# Nanobody variants against a halobacterial PadR-domain protein

The starting design is a nanobody that rests all three CDR loops on its target, a transcription regulator PadR N-terminal domain-containing protein from Halobacteria.

Starting design: QVQLVESGGGVVQPGRSLRLSCAASGFIIDYAPTGWYRQAPGKQRELVASISGFGRETNYADSVKGRFTISRDNSKNTMYLQMNSLKPEDTAVYYCAKALLLDGGMGPVYWGQGTQVTVSS

Target: MEDLNAFQRDLLYVNESVGEASGLEIKDVLDSHYDEEIDTSRLYPNLDELVDRGLIDKGSIDGRTNSYTLSEEGHQALAARREWEESLKPTD

Modelled complex:
């Protein structure tokens, strides 16, 4: 988690929100969040890096289209991040 | 894990209405293309209605246009199919599905268990 850039972290949250999904579905959510079209030449290398790190599992839908699913390690990393974010909130 | 659970089916007389519900878990329903399909005995499963991610587009089979309405309640992570002016030919098992964006359109990959709708006198 601490080695990830903000875009890679966003990819994990988005994949969590859509479940098993194609790259195009993940891109659709990112485009909406950023209010701009995300370049696929940026998207796919970052997804593949997250796969290489074991945070996303890569599968195949129909032999031509890959699917991406947040791994167990990816779920745990996001849970830990949320706890850390909560711990930074000022108390009243 | 993605799960979809349909409810709201039953036996009704022609001309009456039913509302089907599809409770989703494991994903945010607003973000994904989803839809309703039906299968009558001895027939192939067919699309009834679909709604895209973020609700940008809806589509309906010609046989149900003007009678059926697809909608979502994102606060409940639930999709609905309002079925008005029901006819005997609407008798089928109704399924909700989560689709993926593929080249050339959407392909359903996750299905609910189905709910029976029977329209008879």
């Amino acid at each position: 988690m601490e080695d990830l850039n903000a875009f890679q972290r966003d990819l994990l949250y988005v994949n969590e929100s859509v479940g098993e999904a194609s790259g195009l579905e993940i891109k659709d959510v990112l485009d909406s969040h950023y209010d701009e079209e995300i370049d696929t030449s940026r998207l796919y290398p970052n997804l593949d890096e997250l796969v290489d790190r074991g945070l996303i599992d890569k599968g195949s839908i129909d032999g031509r289209t890959n699917s991406y699913t947040l791994s167990e390690e990816g779920h745990q990393a996001l849970a830990a991040r949320r706890e850390w974010e909560e711990s930074l909130k000022p108390t009243d | 894990q993605v799960q979809l659970v349909e409810s709201g089916g039953g036996v009704v007389q022609p001309g009456r209405s039913l509302r089907l519900s599809c409770a989703a878990s494991g994903f945010i329903i607003d973000y994904a293309p989803t839809g309703w399909y039906r299968q009558a005995p001895g027939k192939q499963r067919e699309l009834v209605a679909s709604i895209s991610g973020f609700g940008r587009e809806t589509n309906y089979a010609d046989s149900v246009k003007g009678r059926f309405t697809i909608s979502r309640d994102n606060s409940k992570n639930t999709m609905y199919l309002q079925m008005n002016s029901l006819k005997p030919e609407d008798t089928a098992v109704y399924y909700c599905a989560k689709a993926l964006l593929l080249d050339g359109g959407m392909g359903p990959v996750y299905w609910g268990q189905g709910t029976q709708v029977t329209v008879s006198s």

Numbering is sequential along each chain, with no antibody scheme. In CDR1, F27, I28 and Y31 cover target S17, V18 and V29. In CDR2, F54 and R56 meet the target helix carrying D28. CDR3 spans target residues V18 to E25 and reaches I61 and T65 in the strands. Every structure and binding effect described here is predicted by computation, not measured.

Each candidate is made from, and compared with, the best design so far, called the parent.

1. L to E at position 101 and G to R at position 107, both in CDR3, are together predicted to be helpful. E101 loses the leucine's packing with target L24 but keeps the backbone hydrogen bond to S22 and adds one to E25, despite bringing its negative charge near E25 and D28. Where glycine made no lasting contact, R107 lies against target I61 and hydrogen-bonds to its backbone. Binder L100 also gains target E20. Neither mutation can be credited alone, and both are carried forward.

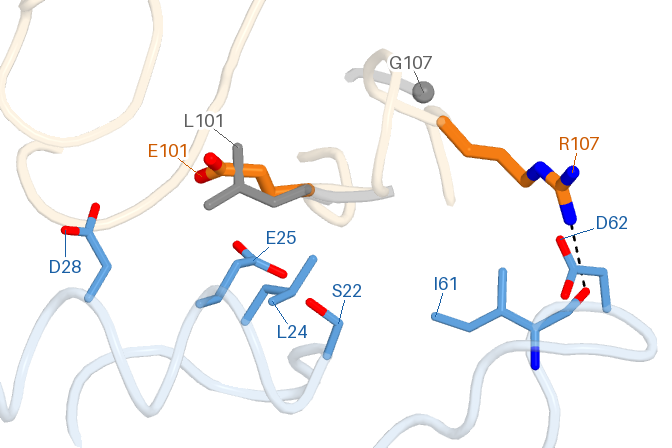
L to E at position 101 and G to R at position 107, with old side chains gray, new ones orange, and target residues including S22, E25 and I61 blue. Each close-up shows one of several predicted models, with close polar atoms joined by dashes; the discussion ignores those that don't recur across predictions.

2. With L to Y at position 102, predicted affinity rises. This CDR3 tyrosine keeps the leucine's contacts with target I61 and T65 and adds D62, so its ring probably covers the strand surface better. Binder E101 is no longer close to the like charge of target D28, while binder R107 stops packing against target I61. This candidate becomes the parent.

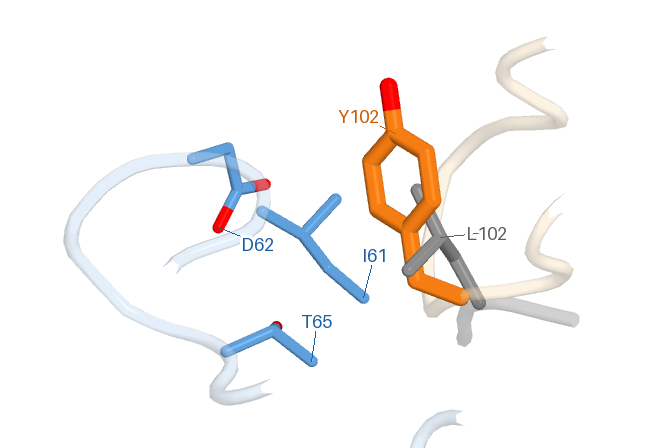
L to Y at position 102, beside target I61, D62 and T65.

3. I to V at position 28 is predicted to be harmless. Either CDR1 residue touches target S17 and forms a backbone-to-backbone hydrogen bond with it, which should depend little on the extra methyl group. The parent stays.

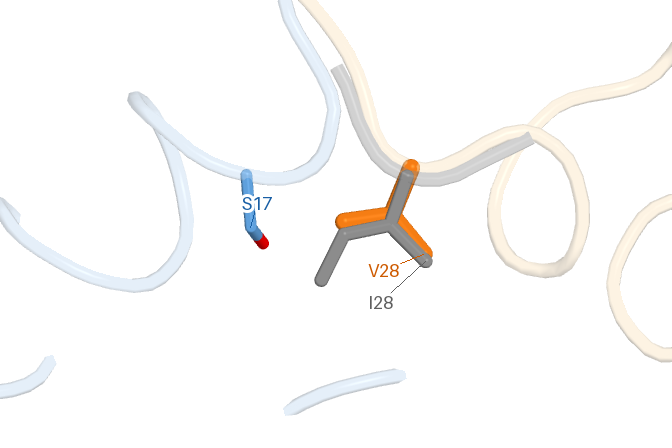
I to V at position 28, beside target S17.

4. Y to F at position 31 with Y to L at position 102 is expected to give a weaker binder. F31 still covers target S17, V18 and V29. L102 gives up target D62, although binder R107 regains its packing with target I61. Position 102 is the likelier cause, since that mutation reverses candidate 2.

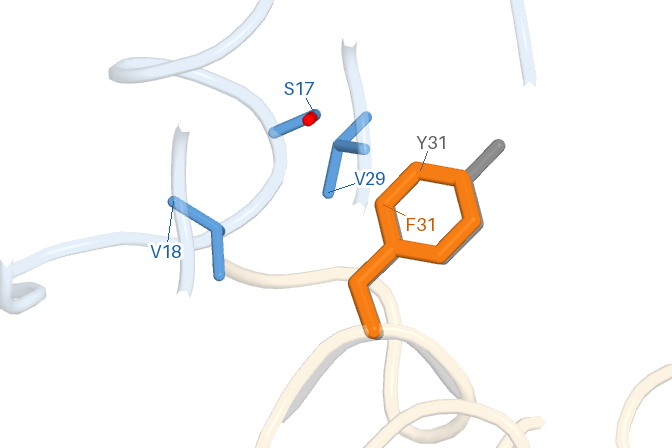
Y to F at position 31, with target S17, V18 and V29.

5. After R to N at position 56, the modelled interface deteriorates. The CDR2 arginine forms a salt bridge with target D28, whereas asparagine finds no stable partner. Both charge and reach probably matter here.

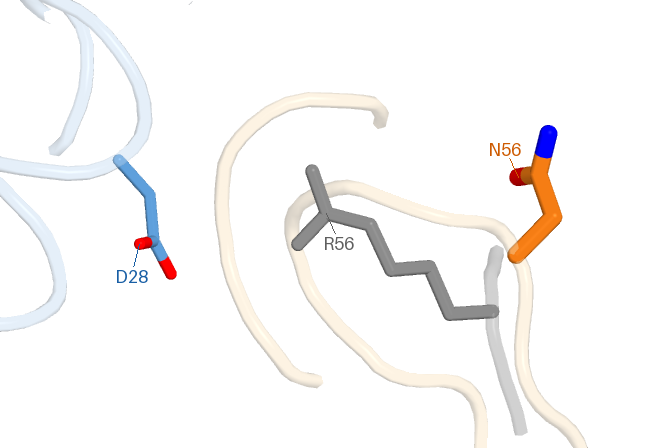
R to N at position 56, with target D28.

6. K to N at position 98 is predicted to be very harmful. In the parent, this CDR3 lysine hydrogen-bonds to the backbone of target V18 and E20 and rests against G19. The candidate cannot be placed reliably on the target, perhaps because asparagine is too short to reach that backbone.

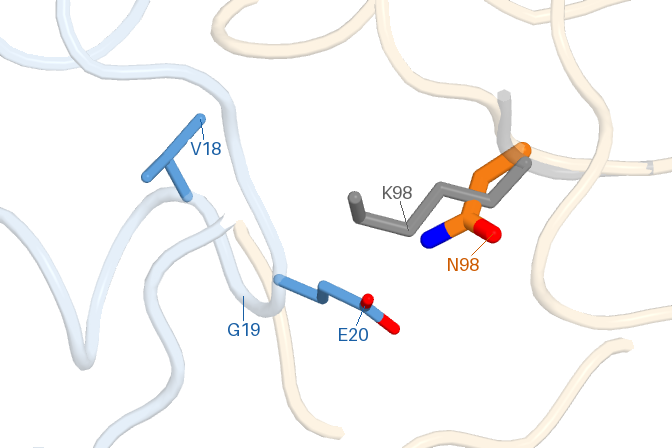
K to N at position 98, laid onto the parent's pose beside target V18, G19 and E20.

7. With K to T at position 98, predicted affinity falls sharply. Again no trustworthy pose emerges. Threonine, like asparagine, can donate a hydrogen bond, so polarity alone seems insufficient: the target's backbone oxygens appear to suit a charged amine on a long side chain.

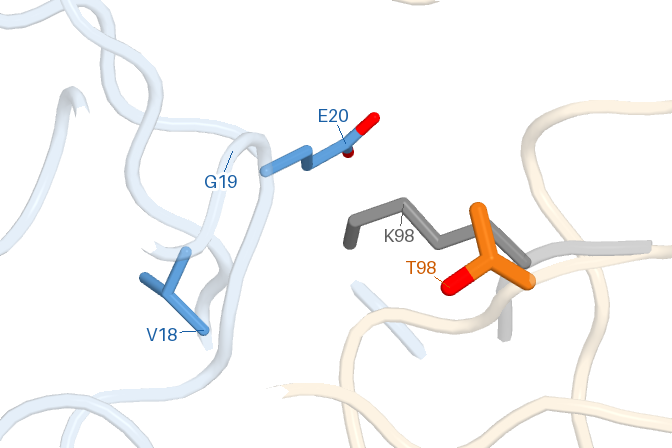
K to T at position 98, laid onto the parent's pose beside target V18, G19 and E20.

8. F to S at position 27 and E to R at position 101 make a candidate expected to be a weaker binder. It adopts a different pose. S27 loses the phenylalanine's contact with target V18, while R101 leaves target S22 and E25 for E16 and the similarly charged R82. Either mutation could drive the move.

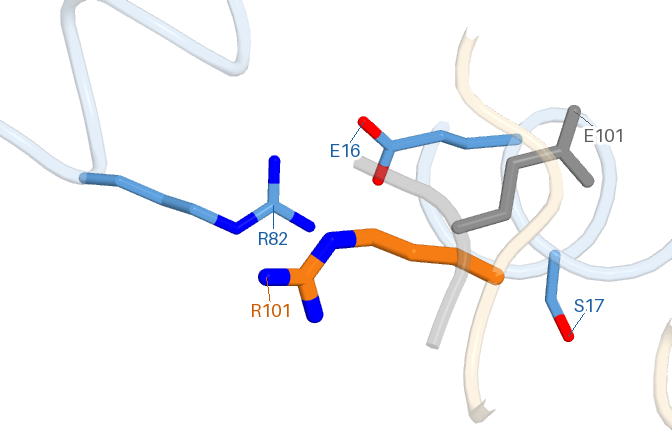
E to R at position 101, with the parent laid onto the new pose near target E16, S17 and R82.

9. With Y to A at position 31 and A to V at position 99, the modelled interface deteriorates badly. A31 touches target S17 and V18 but no longer V29, and binder F54 and R56 both lose target D28. Position 99 only grazes target E25 in either form. The ring at 31 may help seat CDR2, though the valine's share is not separated.

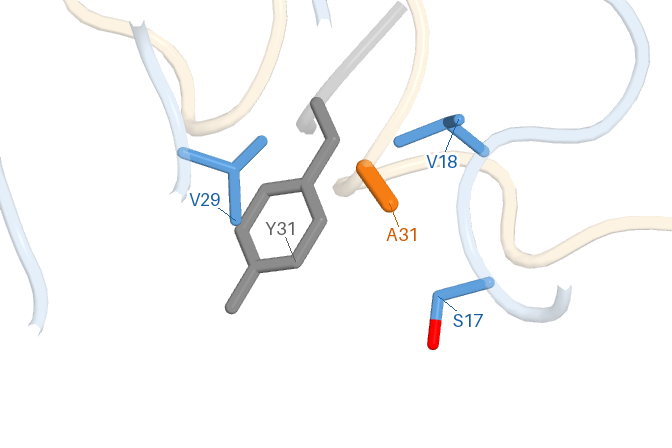
Y to A at position 31, with target S17, V18 and V29.

10. F to V at position 27 and P to H at position 33, both in CDR1, raise predicted affinity. V27 retains target V18, and H33 only brushes target E25, against which proline packed. The new contacts are in CDR3: L100 reaches target S67, R107 forms a salt bridge with target E20, and V109 lies against that glutamate, which loses its hydrogen bond with binder Y110. The benefit may therefore be indirect. Both mutations enter the parent.

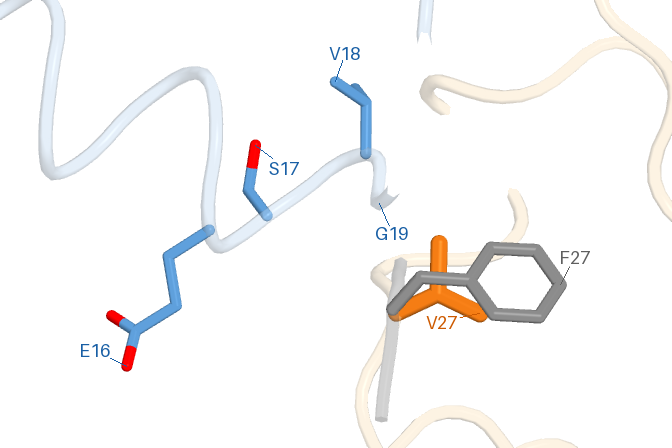
F to V at position 27, with target E16, S17, V18 and G19.

11. L to W at position 100 is expected to make a much weaker binder. Leucine fits among target E20, A21, I61 and S67, while tryptophan keeps only E20 and I61. Its CDR3 neighbors suffer too, with E101 losing its packing against target E25 and Y102 losing target I61 and T65. The indole is probably too bulky to let the loop settle.

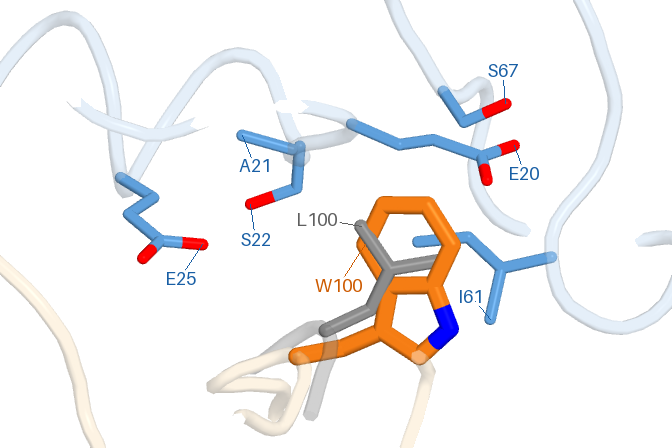
L to W at position 100, among target residues including E20, A21, I61 and S67.

12. After G to Q at position 26, predicted affinity falls steeply. This CDR1 glycine hardly meets target E16, glutamine has no consistent contact, and the pose changes. Direct contacts do not explain so large an effect, but the loop may need a backbone shape that favors glycine.

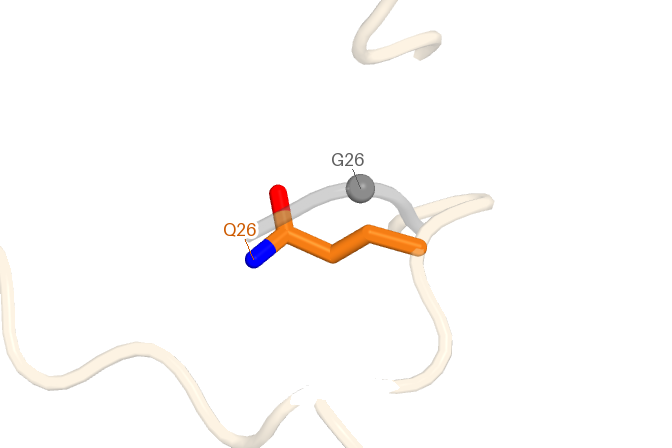
G to Q at position 26, with the parent laid onto the new pose.

13. Y to F at position 31 with R to K at position 107 leaves predicted affinity about level. F31 preserves the contacts with target S17, V18 and V29, while K107 loses the salt bridge to target E20 and just skims I61. Unless the effects cancel, neither the tyrosine hydroxyl nor that bridge seems essential. The parent is unchanged.

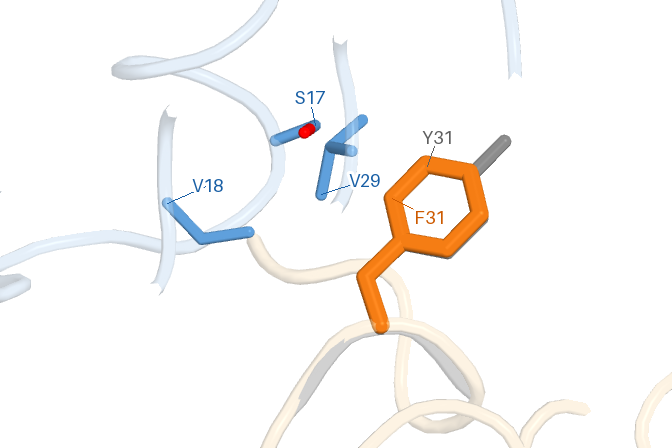
Y to F at position 31, beside target S17, V18 and V29.

14. F to L at position 54 and R to Y at position 107 are jointly predicted to be severely harmful. In the parent, F54 lies along target D28, V29 and S32, and R107 pairs with target E20. The candidate has no dependable pose. Losing the flat ring against the helix and adding one in CDR3 are both plausible causes.

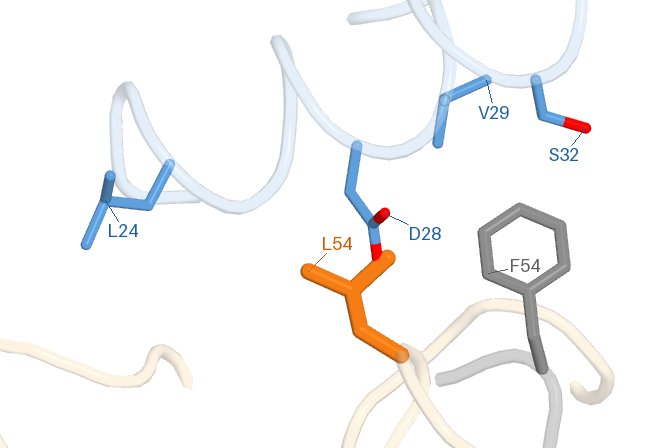
F to L at position 54, laid onto the parent's pose beside target L24, D28, V29 and S32.

15. With Y to P at position 102, the modelled interface deteriorates greatly. Tyrosine covers target I61 and T65, but with proline the binder's placement becomes uncertain. Proline removes the aromatic surface and restricts the backbone, which may also disturb the hydrogen bonds of binder E101 next door.

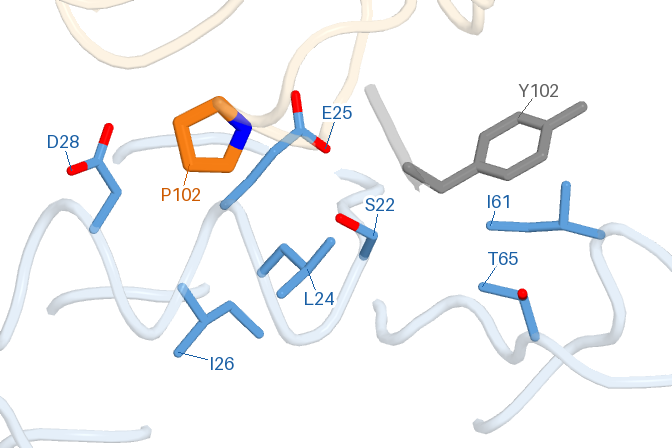
Y to P at position 102, laid onto the parent's pose near target residues including S22, E25, I61 and T65.

16. V to H at position 27 is expected to yield a far weaker binder. Valine makes a nonpolar contact with target V18, and the histidine variant finds no convincing pose. The more polar imidazole is probably a poor partner for that hydrophobic side chain.

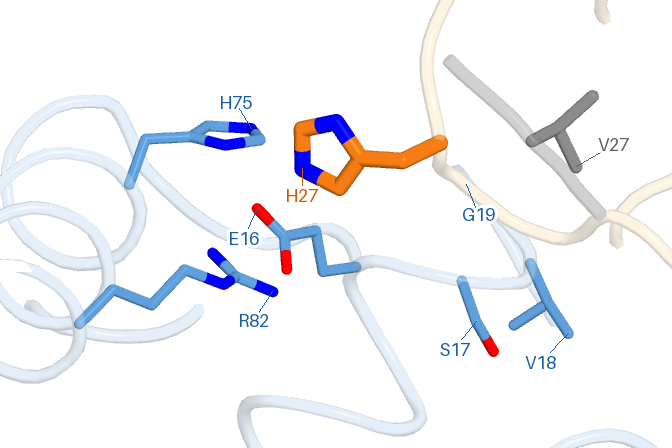
V to H at position 27, laid onto the parent's pose near target residues including E16, S17, V18 and G19.

17. D to E at position 103 is predicted to make little difference. This CDR3 aspartate only grazes target L24, R64 and T65, and glutamate only L24. Lengthening a peripheral side chain while keeping its charge seems to alter little, and the parent stands.

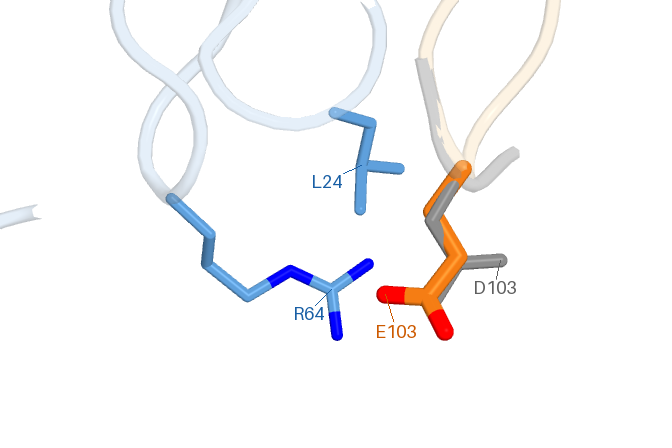
D to E at position 103, with target L24 and R64.

18. With V to F at position 27, the modelled interface improves. Both residues contact target V18, but the restored phenylalanine presumably offers more nonpolar surface. Binder R107 trades its salt bridge with target E20 for a hydrogen bond to the backbone of target I61, and binder Y110 bonds to E20 again. Binder L100 and V109 lose target S67 and E20, respectively. The mutation is kept.

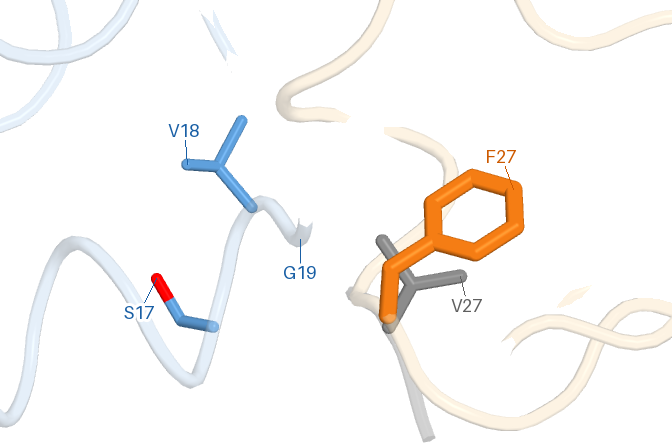
V to F at position 27, with target S17, V18 and G19.

Candidate 18 is the best overall, with a confidently modelled interface and a predicted affinity far above the start's. It carries P to H at position 33, L to E at position 101, L to Y at position 102 and G to R at position 107. Only H33 separates it from candidate 2, so that histidine appears helpful, although its slight target contact does not explain why.

Final design: QVQLVESGGGVVQPGRSLRLSCAASGFIIDYAHTGWYRQAPGKQRELVASISGFGRETNYADSVKGRFTISRDNSKNTMYLQMNSLKPEDTAVYYCAKALEYDGGMRPVYWGQGTQVTVSS

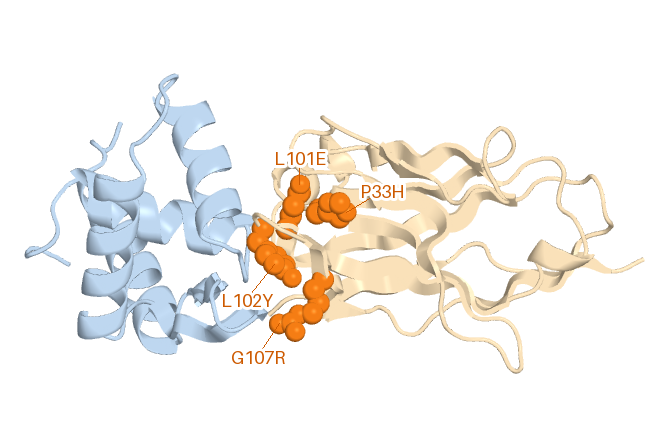
The final complex, with the target pale blue, the binder pale orange, and side chains that differ from the start as orange spheres.

Against this target, the predictions favor hydrophobic rings on the helices: binder F27 on target V18, Y or probably F at position 31 across target S17, V18 and V29, and, less certainly, binder F54 along target D28 to S32. They favor long, positive side chains for this acidic face, with binder K98 reaching the backbone of target V18 and E20 and binder R56 pairing with target D28. Toward the strands, they prefer leucine at position 100 and tyrosine at 102, accompanied by binder E101 and R107. Histidine is preferred to proline at 33, and conservative mutations at 28 and 103 are tolerated. The predictions argue against short neutral residues at 56 or 98, polar ones at 27, tryptophan at 100, proline at 102, glutamine in place of glycine at 26, and alanine at 31 combined with valine at 99.